Mutating a minibinder against a MaoC-like protein

The target was a MaoC-like domain-containing protein from Actinomycetes.

Target sequence: MGEDNRLRAEDLPVGELIELGSQTVTRAEIIEFATQWDPQPFHIDADFARGTMFGDVIGSGLHTLAIFQRLAALNLYRQWAVVAGRAVRNVQLTAPLRPDTTVRATVRVDSVTPHSPGRSLVCKTGRVWHEDTVLMTVEFESYVLSRS

Starting binder sequence: GMTNEELLKEFEELAERNMGLFFPGLSEESVEELKSLLNEYLKSNPDDEEMSDYVKEALKEIDETDDPQKKFFILAFVVGKLQKHLE

The predicted pose of the binder on its target:
Amino acid sequence: MGEDNRLRAEDLPVGELIELGSQTVTRAEIIEFATQWDPQPFHIDADFARGTMFGDVIGSGLHTLAIFQRLAALNLYRQWAVVAGRAVRNVQLTAPLRPDTTVRATVRVDSVTPHSPGRSLVCKTGRVWHEDTVLMTVEFESYVLSRS
Amino acid sequence: GMTNEELLKEFEELAERNMGLFFPGLSEESVEELKSLLNEYLKSNPDDEEMSDYVKEALKEIDETDDPQKKFFILAFVVGKLQKHLE
Repeated sequence: MGEDNRLRAEDLPVGELIELGSQTVTRAEIIEFATQWDPQPFHIDADFARGTMFGDVIGSGLHTLAIFQRLAALNLYRQWAVVAGRAVRNVQLTAPLRPDTTVRATVRVDSVTPHSPGRSLVCKTGRVWHEDTVLMTVEFESYVLSRS
Repeated sequence: GMTNEELLKEFEELAERNMGLFFPGLSEESVEELKSLLNEYLKSNPDDEEMSDYVKEALKEIDETDDPQKKFFILAFVVGKLQKHLE
């Protein structure tokens, strides 16, 4: 069909910060996601959330992670010879995902190590940002095809 | 001494550091920081009877539970009340 020109593990830019793009998240999307997947009061119940320091509903941490994965899938993993995910580790939430904000994502490849014939383990650190504020930091492990 | 605006900022930052992926919750270190900030508010605002009564109740509630998530929401509602009080 087409030529497979996806990057192999040896081609990945270790240590470089990669921009993954942006996404705007609406109040309605926050409530819809959380109603289905994380129906805690401060994500879905505006009257409850108004009493808190947040002043309104905030997005689920799972939603922030899903946004990161969406941007990575669209703007990173289409270019890599990814075999499978292995782990999501050390998720840190450090600021709320607020209604009607535009977030951007970045990733850095921390290491590439041989795992088995033709396959390497790739460890990466991802971040989700609003302006200069980090909302989430996460470590990912993926298997990527290697030439040897 | 810290101003009320500085205390509010400290409360907000404490809450933001204690949001978990699945559940918010105050670590033991964060509970001690919360108690310190609440006591600093009382010291700096001796004549504010309504908010001082609210803070004293929050200090009592913190000690009445071992649940890190309940402690987090005590913090979140204290900050919400303080934000409205300072408007």

All structures and changes in binding described here were predicted by computation, and none was measured.

The first trial made P24A and Q83N in the starting binder, the initial reference, and came out behind in the prediction. Binder Pro24 had rested against target Phe42, and binder Gln83 against target Met53. Neither smaller replacement kept a steady contact, so either loss may have mattered.

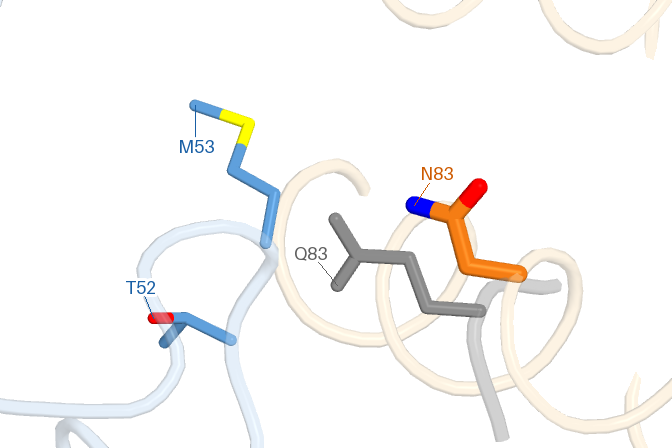
Q83N near target Thr52 and Met53, with the old side chain gray, the new one orange and target residues blue. Throughout, dashed lines are the polar contacts of just the one model drawn; a bond that most other predictions lack is treated as absent in the text.

The second trial, A76H with K84E, was computed to be strongly unfavorable, yielding no reliable binding pose. Binder Ala76 had lain against target Thr52 and formed a backbone hydrogen bond with Met53, while binder Lys84 only grazed target Arg50. A polar ring may have fitted poorly where the backbones met.

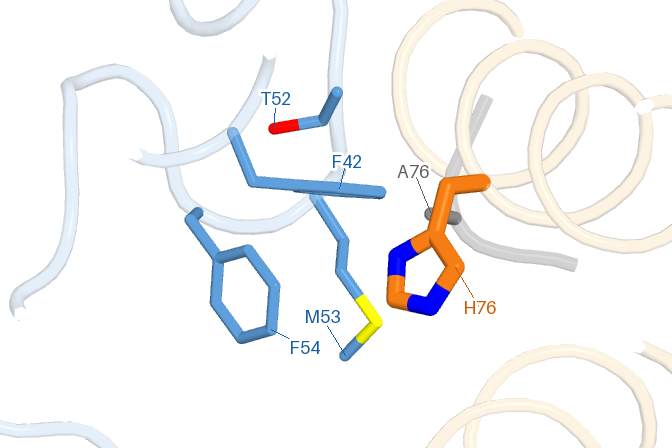
A76H with target Phe42, Thr52, Met53 and Phe54.

M19A and L34Q, the third trial, came out far behind in the prediction, with no convincing complex. The binder's loop residue Met19 had reached target Phe54, Leu93, Ala95 and Pro96, a nonpolar patch that alanine could hardly cover. Binder Leu34 lay outside the interface, but a polar replacement could have disturbed the fold.

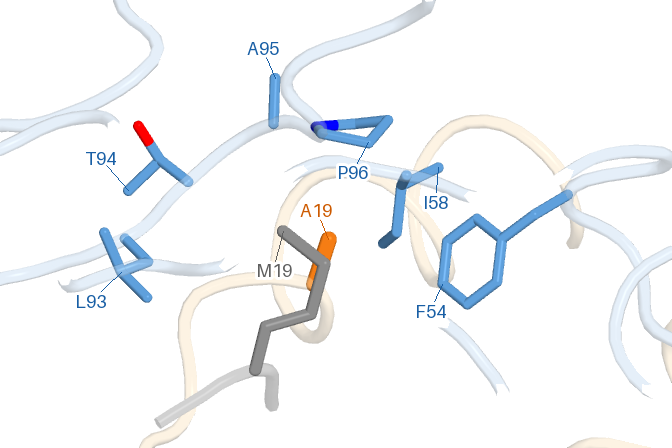
M19A, overlaid on the reference pose, with target Phe54, Ile58 and Leu93 to Pro96.

In the fourth trial, F77N with Q83E was computed to be highly unfavorable, and the binder could not be placed confidently. Phe77, on its fourth helix, had covered target Phe48, Gly51 and Thr52. Losing that ring, or placing a charge beside target Met53, could explain the result.

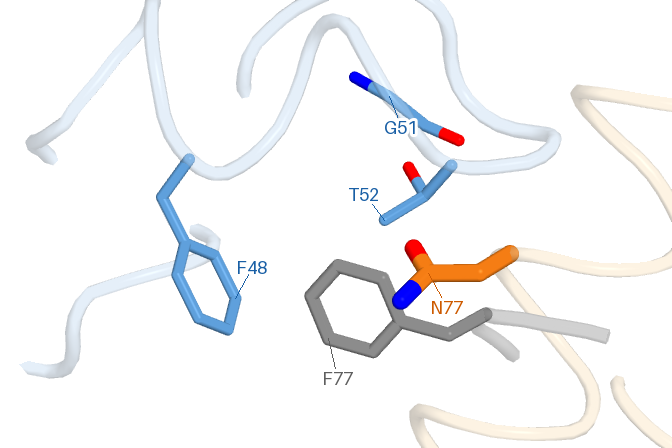
F77N with target Phe48, Gly51 and Thr52.

The fifth trial combined E16I and F22L and came out ahead in the prediction. On the binder's first helix, Glu16 had touched target Pro96, whereas Ile16 met Met53 and Thr94, plausibly suiting this largely nonpolar surface better than a charged residue. Binder Leu22 preserved the backbone hydrogen bond to target Gln40 and the contact with Leu62. Both mutations entered the reference, their separate contributions unknown.

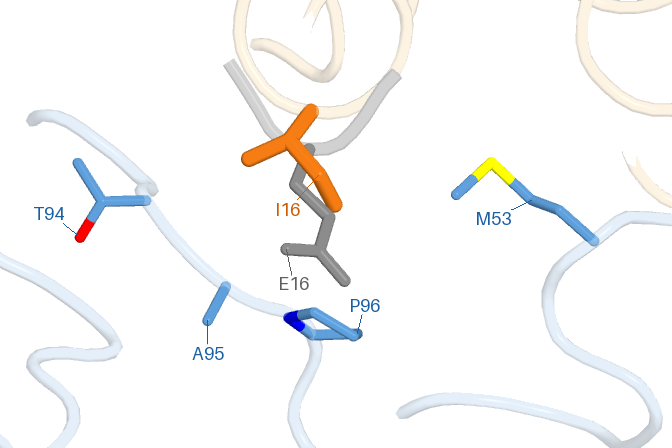
E16I with target Met53, Thr94, Ala95 and Pro96.

F23Q and A76I, the sixth trial, were computed to be favorable and were both carried forward. Binder Phe23 had only brushed target Gln40, and Gln23 made no lasting contact. Binder Ile76 kept its backbone hydrogen bond while extending its packing from target Thr52 to Met53 and Phe54. Binder Phe73 also gained target Pro41, although binder Ile16 and Met19 lost contacts. Fuller packing at position 76 was a plausible cause, but was not tested alone.

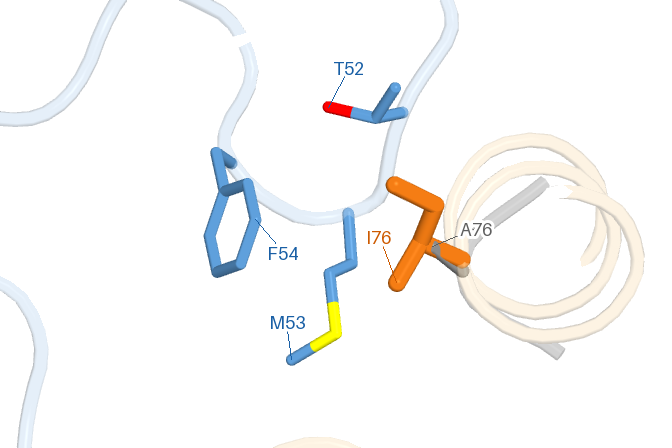
A76I with target Thr52, Met53 and Phe54.

With A15L and L21V, the seventh trial fell behind this new reference in the prediction. Binder Leu15 touched target Met53, as alanine had. In the binder's loop, Val21 kept target Gly61 and Val91 but exchanged Leu62 for Leu93. Either valine's shorter reach or the added bulk at position 15 may have been responsible.

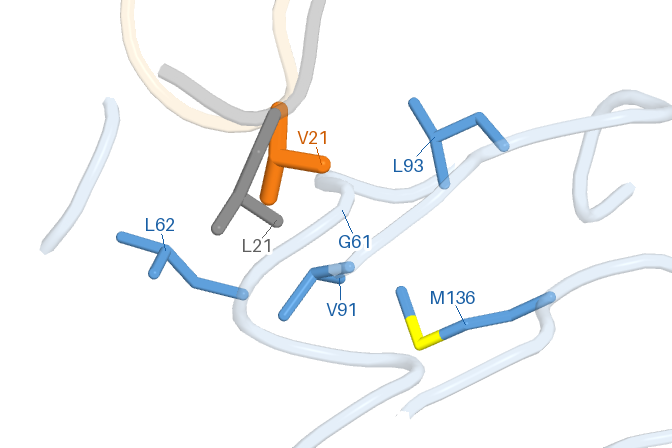
L21V with target Gly61, Leu62, Val91, Leu93 and Met136.

The eighth trial, I76F with V79W, was computed to be strongly unfavorable and gave no dependable pose. Binder Ile76 and Val79 had both pressed against target Met53, and two aromatic replacements probably needed more room than was available.

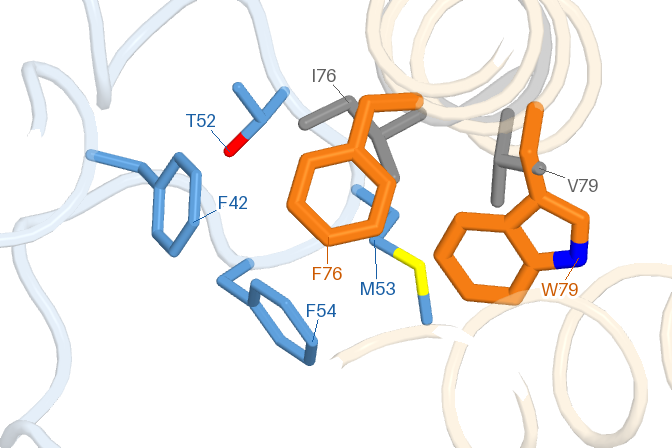
I76F and V79W with target Phe42, Thr52, Met53 and Phe54.

F72W alone, the ninth trial, came out ahead in the prediction and joined the reference. Binder Phe72, on the fourth helix, had by then no steady target contact. Trp72 reached target Phe42 and Phe54, and binder Ile16 regained target Met53. The gain belonged to this one mutation, probably because the larger indole ring bridged the two target phenylalanines.

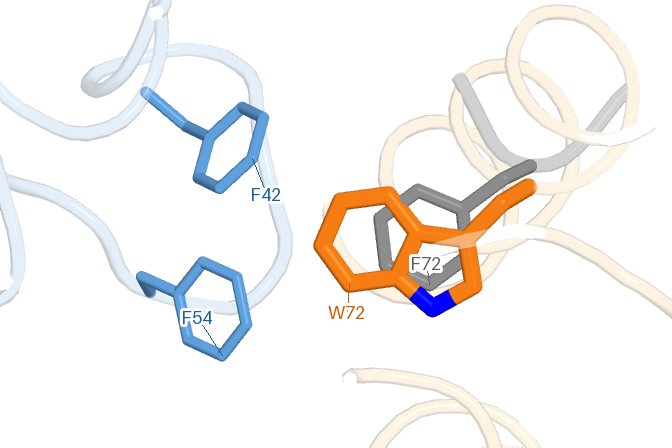
F72W with target Phe42 and Phe54.

In the tenth trial, I16S and Q83M were computed to be unfavorable. Binder Ile16 had spanned target Met53, Thr94 and Pro96, whereas serine touched only Thr94 and Ala95. Binder Met83 retained the contact with target Met53, making lost hydrophobic surface at position 16 the likelier explanation. A hydrogen bond from binder Gln69 to target Gln40 also disappeared.

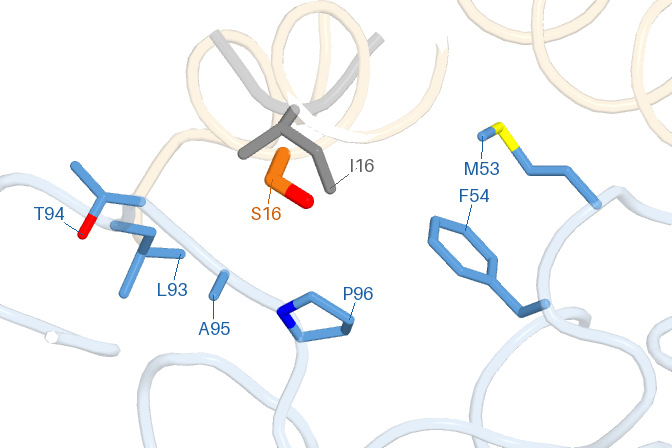
I16S with target Met53, Phe54 and Leu93 to Pro96.

The eleventh trial paired L21N with P24A and came out far behind in the prediction, leaving the binder's placement uncertain. Binder Leu21 had nestled against target Gly61, Leu62 and Val91, a poor setting for a polar amide. Removing binder Pro24 may also have loosened the loop and uncovered target Phe42.

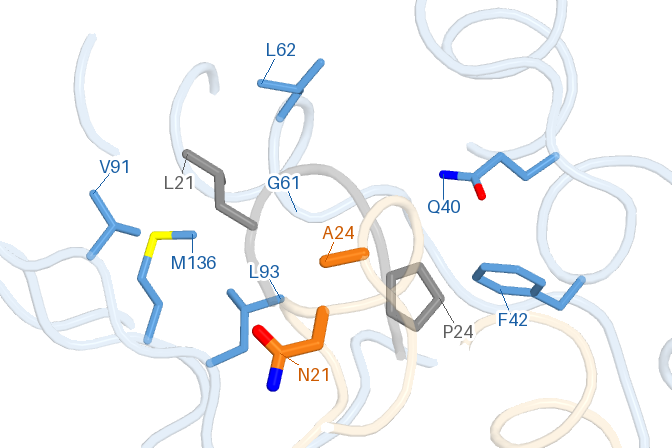
L21N and P24A, overlaid on the reference pose, with target residues including Phe42, Gly61, Leu62 and Val91.

E12R with G80L, the twelfth trial, was computed to be highly unfavorable, again without a reliable pose. Binder Glu12 had leaned on target Met53, and binder Gly80 had skimmed target Gly51 to Met53. Leucine may have obstructed that close approach, although the charge reversal could also have contributed.

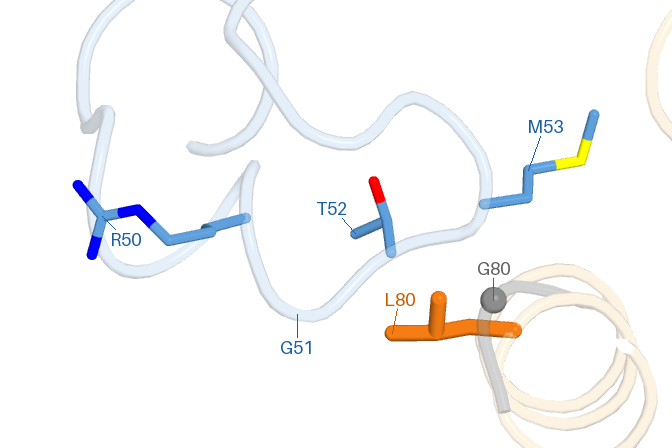
G80L with target Arg50, Gly51, Thr52 and Met53.

The thirteenth trial made L21F and I76G and finished far behind in the prediction. Binder Phe21 kept all of leucine's partners and added target Leu93. Binder Gly76 retained the backbone hydrogen bond but lost the packing against target Thr52, Met53 and Phe54. That loss, with glycine's tendency to destabilize helices, seemed the likelier cause.

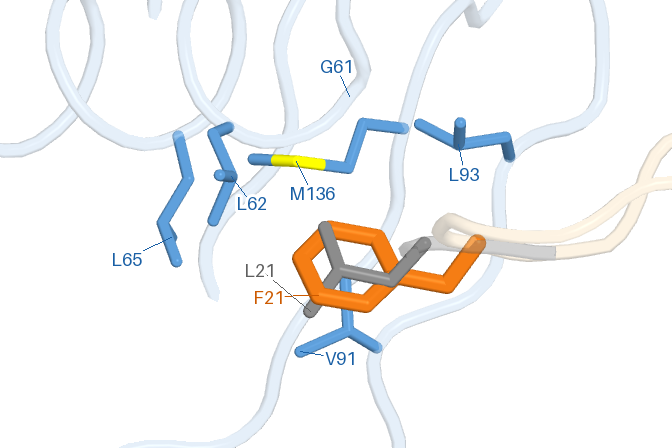
L21F with target Gly61, Leu62, Leu65, Val91, Leu93 and Met136.

A15L by itself, the fourteenth trial, was computed to be unfavorable. Binder Leu15 still touched only target Met53, but surrounding contacts shifted. Despite some gains, binder Ile76 lost target Phe54, and binder Gln69 lost its hydrogen bond to target Gln40. The larger side chain apparently nudged the interface out of its earlier fit.

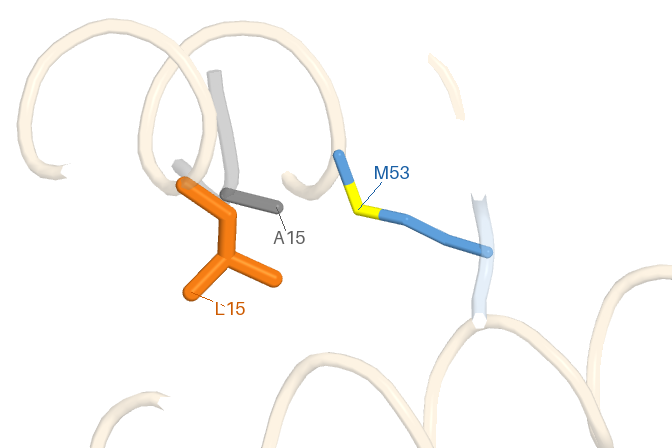
A15L beside target Met53.

When the fifteenth trial combined A15L with M51I, the design came out behind in the prediction. Position 51, on the binder's third helix, had no steady target contact before or after. Leu15 of the binder stayed against target Met53, and the same contacts with target Phe54 and Gln40 vanished, consistent with A15L being the liability.

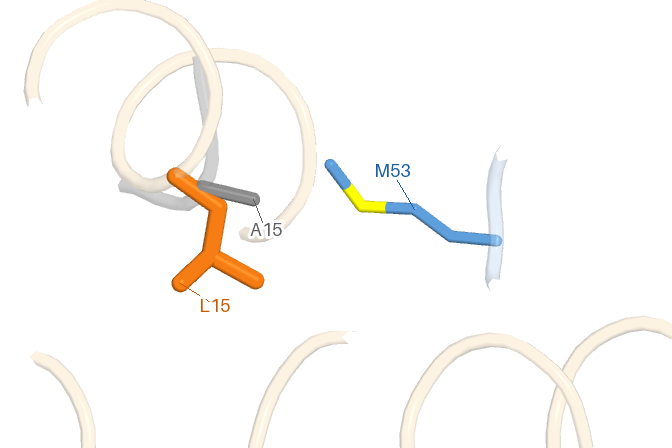
A15L in the double mutant, beside target Met53.

The sixteenth trial, L22A with F77I, was computed to be unfavorable. Binder Ala22 kept the backbone hydrogen bond to target Gln40 but no longer reached Leu62. Binder Ile77 held target Phe48 but gave up Gly51 and Thr52. Both replacements were nonpolar, suggesting that size and shape mattered too.

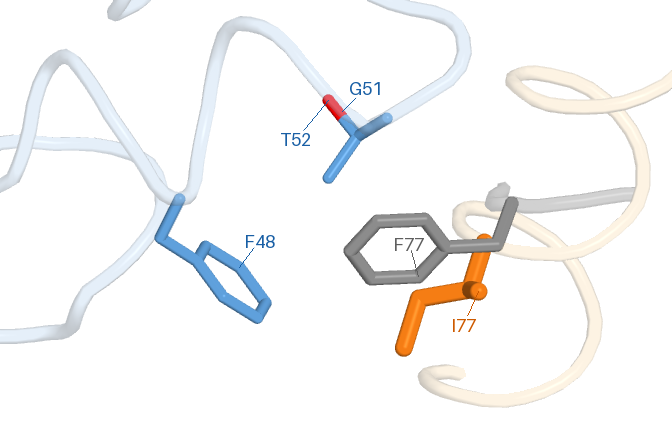
F77I with target Phe48, Gly51 and Thr52.

M19F and L22F, the seventeenth trial, came out about level in the prediction and were not kept. Binder Met19 had touched only target Leu93, while phenylalanine added Phe54, Ile58, Ala95 and Pro96. Binder Phe22 spread from target Leu62 onto Gly61, Val91 and Leu93. However, binder Leu21 lost target Gly61 and Leu62, and binder Ile16 lost target Pro96, so the rings seemed partly to take over surface their neighbors already covered.

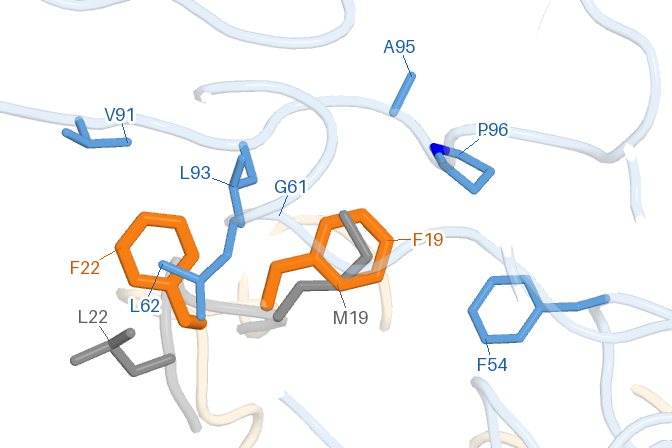
M19F and L22F with target Phe54, Gly61, Leu62, Val91, Leu93, Ala95 and Pro96.

In the eighteenth trial, G80R and Q83K were computed to be unfavorable. Binder Arg80 made fuller contact with target Gly51 and Thr52 than glycine had, but binder Lys83 left target Met53 and binder Ile76 lost target Phe54. The added contacts apparently did not repay the lost hydrophobic packing.

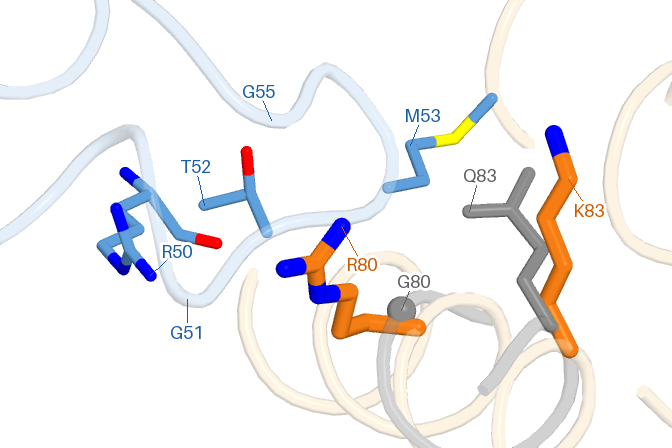
G80R and Q83K with target Arg50 to Met53 and Gly55.

The best design was therefore that of the ninth trial, carrying E16I, F22L, F23Q, F72W and A76I. It came out far ahead of the starting binder in the prediction, with a confidently modelled interface.

Final binder sequence: GMTNEELLKEFEELAIRNMGLLQPGLSEESVEELKSLLNEYLKSNPDDEEMSDYVKEALKEIDETDDPQKKWFILIFVVGKLQKHLE

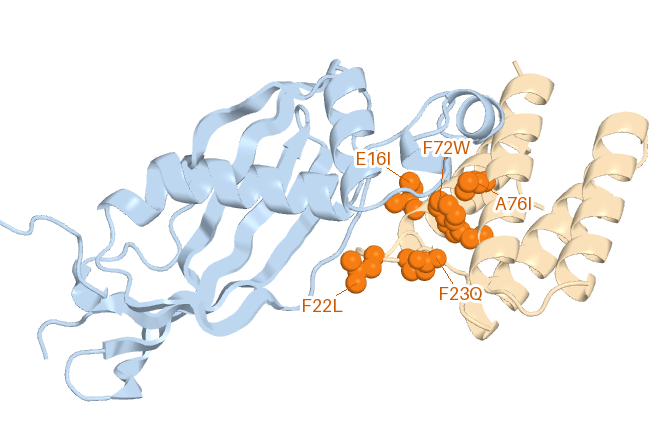
The final complex, with the target pale blue, the binder pale orange and the mutated side chains as orange spheres.

The predictions favored closely fitted hydrophobic side chains in two regions. Against target Phe42, Phe48 and the Gly51 to Phe54 stretch, they favored a binder helix with tryptophan at 72, isoleucine at 76 and phenylalanine at 77, alongside the unmutated Phe73. Against target Leu62 and the Val91 to Pro96 stretch, they favored substantial nonpolar residues at binder positions 16, 19, 21 and 22. Backbone hydrogen bonds joined binder positions 22 and 76 to target Gln40 and Met53, respectively, but did not appear to substitute for packing.

The predictions also favored keeping binder Ala15 small. Less certainly, because the evidence came from paired mutations, they favored retaining binder Pro24, Gly80 and Gln83, and avoiding rings or glycine at 76 and small or polar residues at the hydrophobic contacts.